# An antibody Fv against a Sulfobacillus AP2-like integrase domain

The starting design is an antibody Fv modelled across a helix and the following loop of its target, an AP2-like integrase N-terminal domain-containing protein from Sulfobacillus. Every structure and outcome here is computed, with no input from binding measurements.

Target: MSKRPKDPYAVEPRKLDSGRWKGRVVRYDPDTGKRREMTQTFDTKKDAKNWAEKEAAQYREDPQRTPLAKKR

Starting design: VH: QVQLVQSGAEVKKPGASVKVSCKASGYTFTSYRMNWVRQAPGQGLEWMGEIYPEFGVTFYDEKFQGRVTMTRDTSISTAYMELSRLRSDDTAVYYCARFSHGGGRGLDYWGQGTTVTVSS VL: DIQMTQSPSFLSASVGDRVTITCRASQSVYNYLAWYQQKPEKAPKRLIYKASTLQSGVPSRFSGSGSGTEFTLTISSLQPEDFATYYCQQNRFFPSTFGQGTKLEIK

Numbering is sequential along each chain. Binder residues are marked VH or VL, and numbered residues without a chain label belong to the target.

VH covers the helix, with VH Phe55 lying against Phe42, Asn50, Trp51 and Lys54, and salt bridges joining VH Arg33 to Glu55 and VH Glu54 to Lys54. VL follows the loop, where VL Arg92 hydrogen-bonds to the backbone while also reaching Asp31. Both chains surround the target's Arg65.

## CDR-H2 and CDR-L3

The first candidate swaps VH Tyr52 to Asp and VL Phe94 to Glu. It comes out ahead in the prediction and becomes the incumbent, the best design so far. VH Asp52 gives up packing against Trp51 for a salt bridge to Lys54, despite lying near the like-charged Glu55. VL Glu94 keeps the contact with Pro67, turns packing against Arg65 into a salt bridge and adds a backbone hydrogen bond with Leu68. Matching the target's positive charges probably helps, though neither swap can be credited alone.

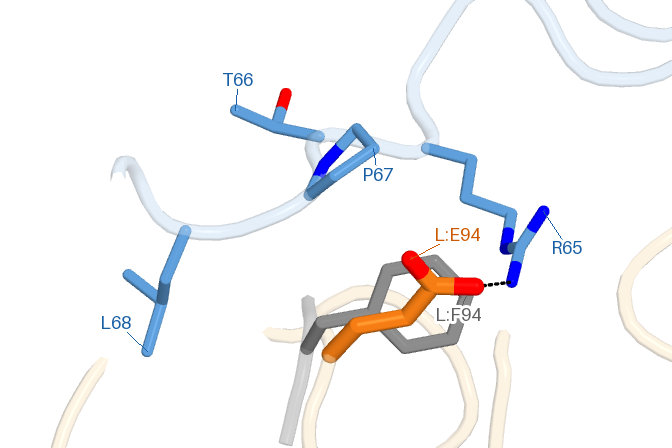
VL Phe94 (gray) to Glu (orange), with target Arg65, Thr66, Pro67 and Leu68 in blue. Each close-up shows one of several predicted models, with close polar atoms joined by dashes; a bond that most other predictions lack is treated as absent in the text.

With VH Phe55 to Leu, the Fv is far less likely to bind, by the model, and the incumbent stays. The ring touches Phe42, Asn50, Trp51 and Lys54, whereas the leucine variant cannot be placed reliably. Leucine is hydrophobic too, so this patch seems to need the ring's size or flat face.

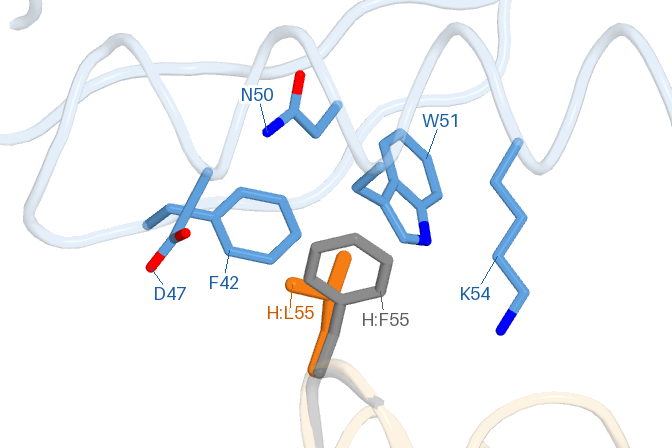
VH Phe55 to Leu, laid onto the incumbent's pose beside target Phe42, Asn50, Trp51 and Lys54.

Combining VH Glu54 to Trp with VL Asn91 to Trp leaves the prediction about level, and neither is kept. VH Trp54 only grazes Lys54, where the glutamate forms a salt bridge. VL Trp91 turns a marginal contact with Arg65 into a hydrogen bond from its backbone, while VL Glu94 loses contacts with Pro67 and Leu68. Gains and losses may cancel.

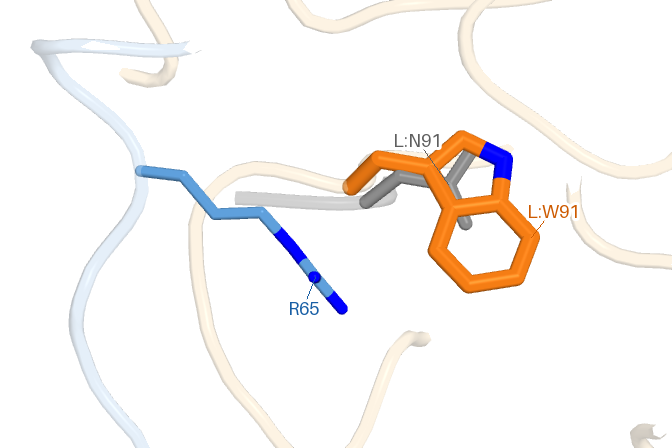
VL Asn91 to Trp beside target Arg65.

VL Arg92 to Tyr is predicted to impair binding severely and is dropped. The arginine pairs with Asp31 and hydrogen-bonds to Gln64 and Thr66; with tyrosine, no dependable pose emerges. A neutral ring presumably cannot replace a long, positively charged side chain here.

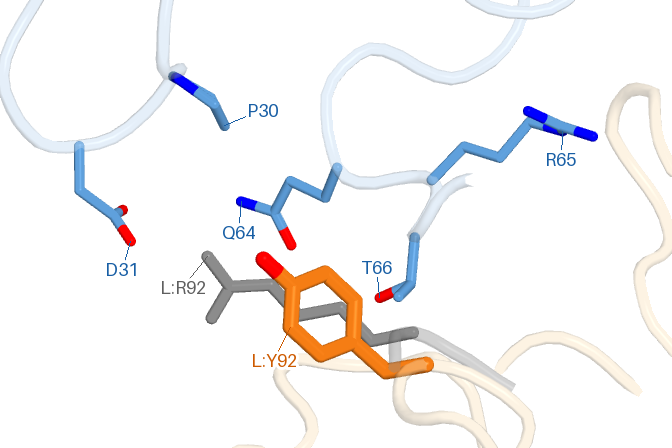
VL Arg92 to Tyr near target Asp31, Gln64 and Thr66.

## CDR-H3 and the contacts on either side

VH His101 to Phe is superior by the score and joins the incumbent. Histidine both hydrogen-bonds to Gln58 and rests against it, while phenylalanine keeps only the packing. A nonpolar ring may suit this end of the helix better than a polar one.

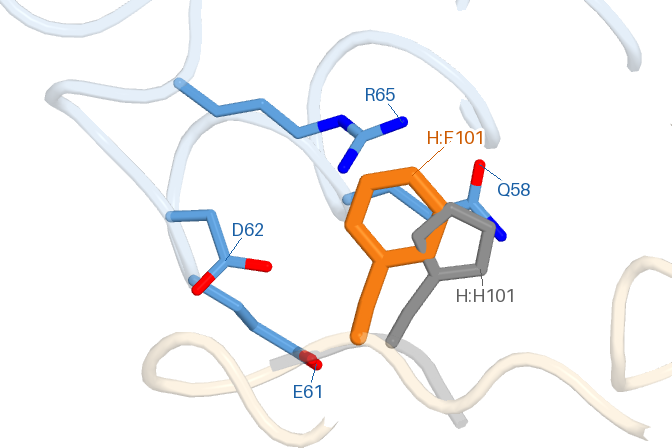
VH His101 to Phe among target Gln58, Glu61, Asp62 and Arg65.

Trimming VL Arg92 to Gly puts the candidate far behind in the prediction, so the arginine stays. Glycine makes no lasting contact, giving up the Asp31 salt bridge and the hold on Gln64, Arg65 and Thr66. The Fv shifts, and VH Phe99 leaves Arg65. New contacts elsewhere do not compensate, which suggests that the arginine helps set the pose.

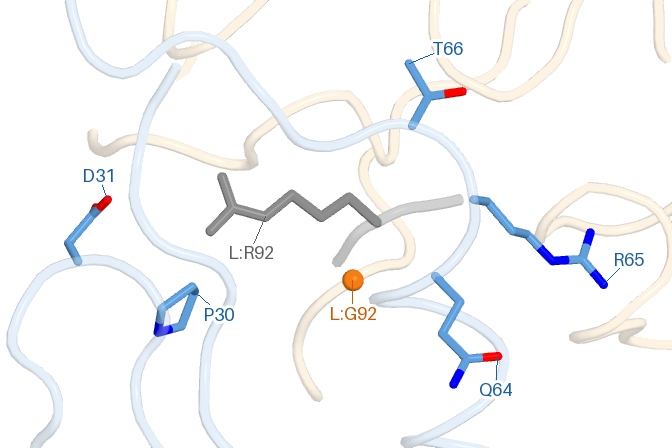
VL Arg92 to Gly near target Asp31, Gln64, Arg65 and Thr66.

A candidate carrying VH Phe101 to Arg and VL Arg92 to Glu is far inferior by the score and is set aside. It has no reliable pose in which to trace the former contacts with Gln58 and Asp31. Glutamate could repel Asp31 and the new arginine could repel Arg65, but the two effects cannot be separated.

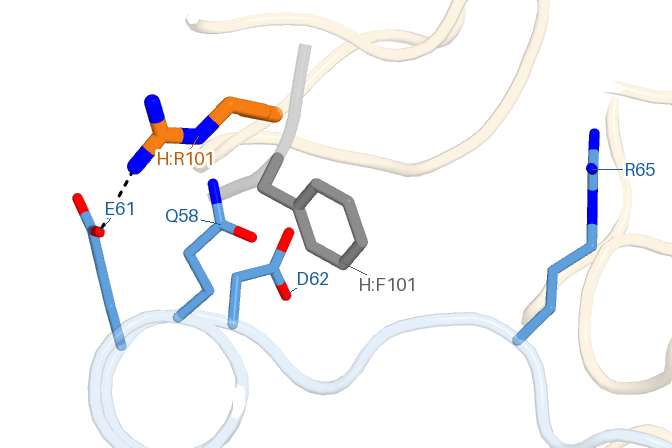
VH Phe101 to Arg among target Gln58, Glu61, Asp62 and Arg65.

VH Phe55 to Leu, now made with VH Phe101 present, comes out far behind in the prediction and is not kept. The ring's packing around Phe42 and Trp51 again gives way to an uncertain pose, so the altered CDR-H3 does not appear to make it dispensable.

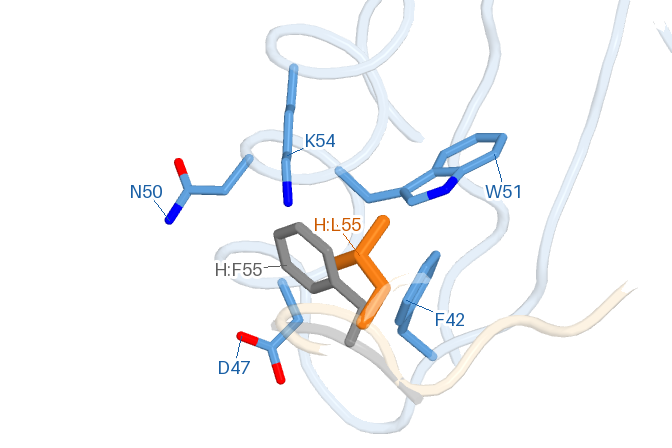
VH Phe55 to Leu, overlaid on the incumbent's pose with target Phe42, Asp47, Asn50, Trp51 and Lys54.

Together, VH Phe99 to Trp and VH Gly103 to Pro are predicted to improve binding, and both are carried forward. The larger ring still lies against Arg65. Proline loses glycine's backbone hydrogen bond to Asp62 and just brushes Glu61, but VH Arg105 gains a salt bridge to Asp62, and VL Glu94 adds hydrogen bonds to Tyr59 and Thr66. The pair may work by positioning other residues.

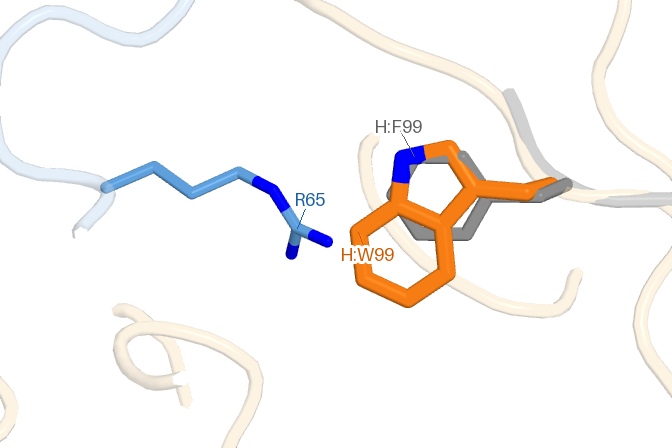
VH Phe99 to Trp beside target Arg65.

## CDR-H1, CDR-L1 and nearby loops

Swapping VH Arg33 to Thr and VL Tyr32 to Asp makes the Fv much less likely to bind, by the model, and the incumbent stands. The arginine engages Glu55 and Gln58, and the tyrosine lies across Asp62, Gln64 and Arg65. The variant's placement is uncertain. Losing the salt bridge, losing the ring or putting an acid near Asp62 could each be responsible.

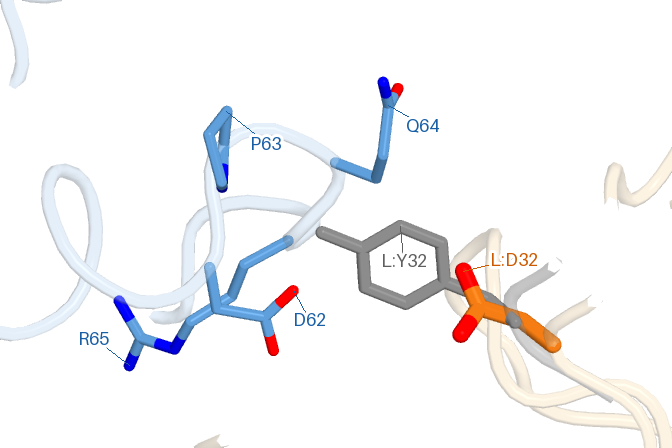
VL Tyr32 to Asp beside target Asp62, Pro63, Gln64 and Arg65.

Returning VH Pro103 to Gly is inferior by the score, so proline remains. Proline skims Glu61 and glycine skims Glu61 and Asp62, which explains little. This single swap shows that proline contributes when VH Trp99 is present, perhaps by stiffening the loop.

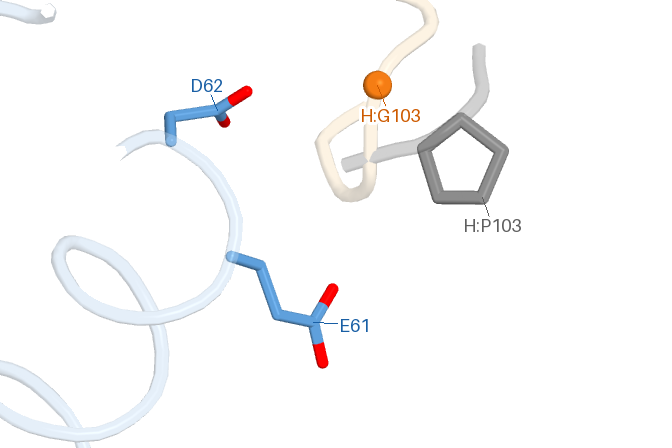
VH Pro103 to Gly near target Glu61 and Asp62.

VH Arg33 to Glu with VH Phe55 to Trp falls far behind in the prediction and is discarded. The model cannot settle on a pose. An acid in place of Glu55's salt-bridge partner probably repels it, and tryptophan may crowd the patch at Phe42 and Trp51, though neither swap is tested alone.

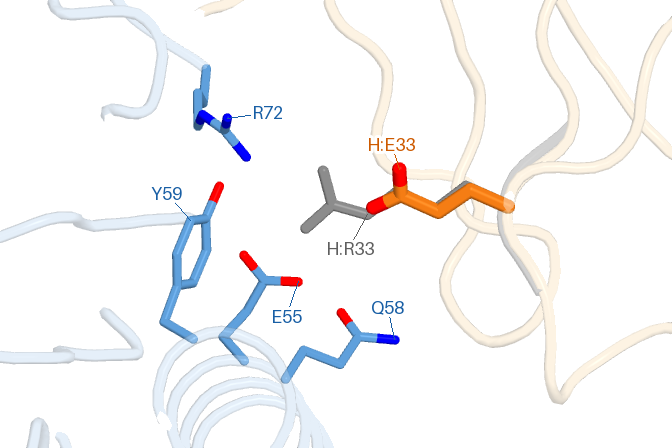
VH Arg33 to Glu, laid onto the incumbent's pose near target Glu55, Gln58 and Tyr59.

## Around target Leu68, Thr66 and Arg65

After VH Phe59 to Thr, the Fv is more likely to bind, by the model, and this candidate becomes the incumbent. Both side chains rest against Leu68, so the contacts do not explain the gain. A smaller, more polar residue may simply fit more easily.

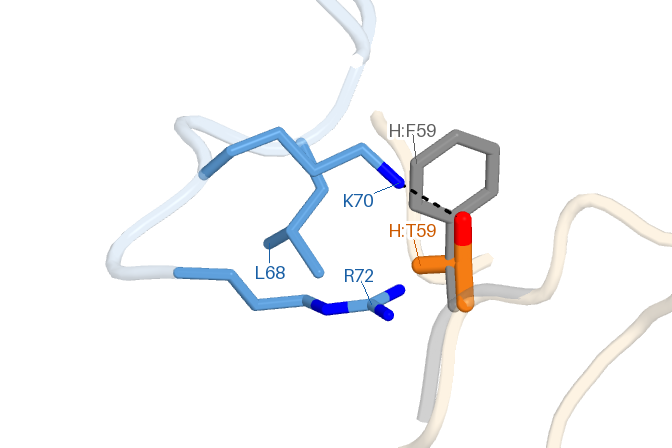
VH Phe59 to Thr near target Leu68, Lys70 and Arg72.

VL Phe93 to Tyr is predicted to impair binding greatly and is not adopted. Tyrosine keeps the packing against Thr66, reaches Leu68 and hydrogen-bonds to Asp31. Meanwhile VL Tyr30 loses its own bond to Asp31, and VH Arg33 and VH Phe101 lose contacts with Tyr59. The hydroxyl may compete for Asp31, but these changes hardly account for so large a drop.

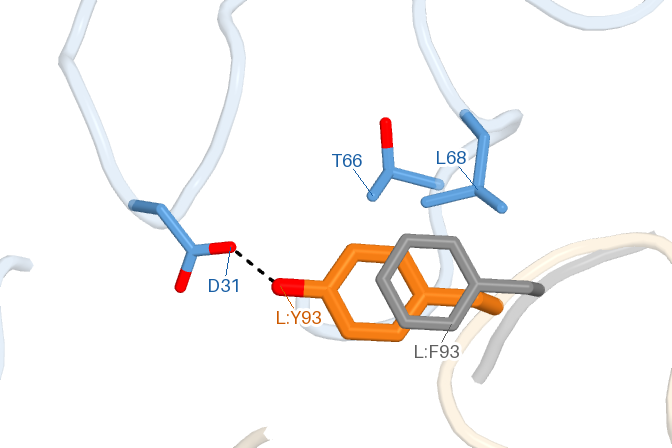
VL Phe93 to Tyr with target Asp31, Thr66 and Leu68.

The pairing of VH Glu54 to Met and VH Trp99 to Leu is far inferior by the score, leaving the incumbent in place. Methionine lies against Lys54 without a salt bridge, leucine loses steady contact with Arg65, and VH Phe101 comes away from Gln58 and Tyr59. Since an earlier candidate loses the same salt bridge and stays level, the missing ring is the likelier cause, though it is not isolated.

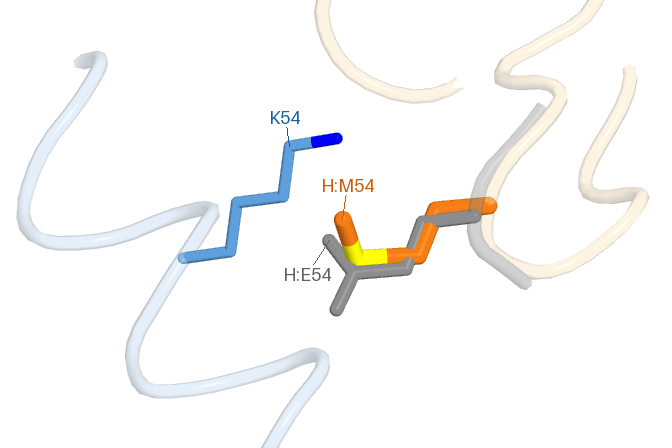
VH Glu54 to Met beside target Lys54.

## The whole interface

The best design is the incumbent produced by VH Phe59 to Thr, which comes out far ahead of the start in the prediction and has a confidently modelled interface. It also carries VH Tyr52 to Asp, VH Phe99 to Trp, VH His101 to Phe, VH Gly103 to Pro and VL Phe94 to Glu.

Final design: VH: QVQLVQSGAEVKKPGASVKVSCKASGYTFTSYRMNWVRQAPGQGLEWMGEIDPEFGVTTYDEKFQGRVTMTRDTSISTAYMELSRLRSDDTAVYYCARWSFGPGRGLDYWGQGTTVTVSS VL: DIQMTQSPSFLSASVGDRVTITCRASQSVYNYLAWYQQKPEKAPKRLIYKASTLQSGVPSRFSGSGSGTEFTLTISSLQPEDFATYYCQQNRFEPSTFGQGTKLEIK

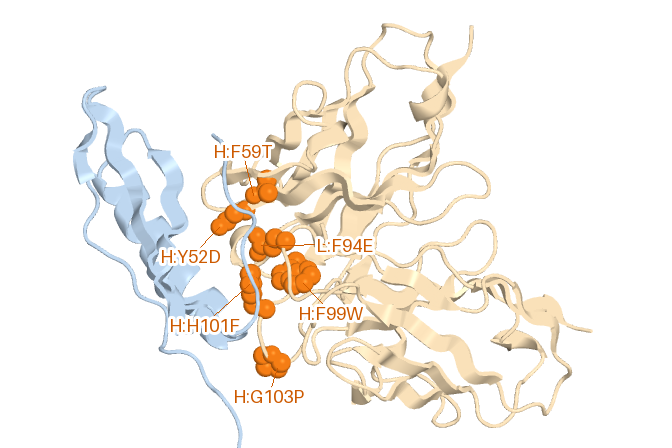
The final complex, with the target pale blue, the binder pale orange and side chains that differ from the start as orange spheres.

The predictions favor a binder that matches this target's charges: arginines at VH 33 and VL 92 for Glu55 and Asp31, and acids at VH 52 and VL 94 for Lys54 and Arg65. They also favor rings, with phenylalanine at VH 55 against Phe42 and Trp51, at VH 101 against Gln58 and at VL 93 against Thr66, and aromatics at VH 99 and VL 32 around Arg65. Proline suits VH 103, and threonine suits VH 59. The preferences at VH 33, 52 and 99 and at VL 32 and 94 rest on paired swaps and are less certain.

By the model, the changes to avoid are replacing VL Arg92, substituting leucine for VH Phe55, adding a hydroxyl to VL Phe93 and, probably, reversing the charge that faces Glu55 or removing the rings around Arg65.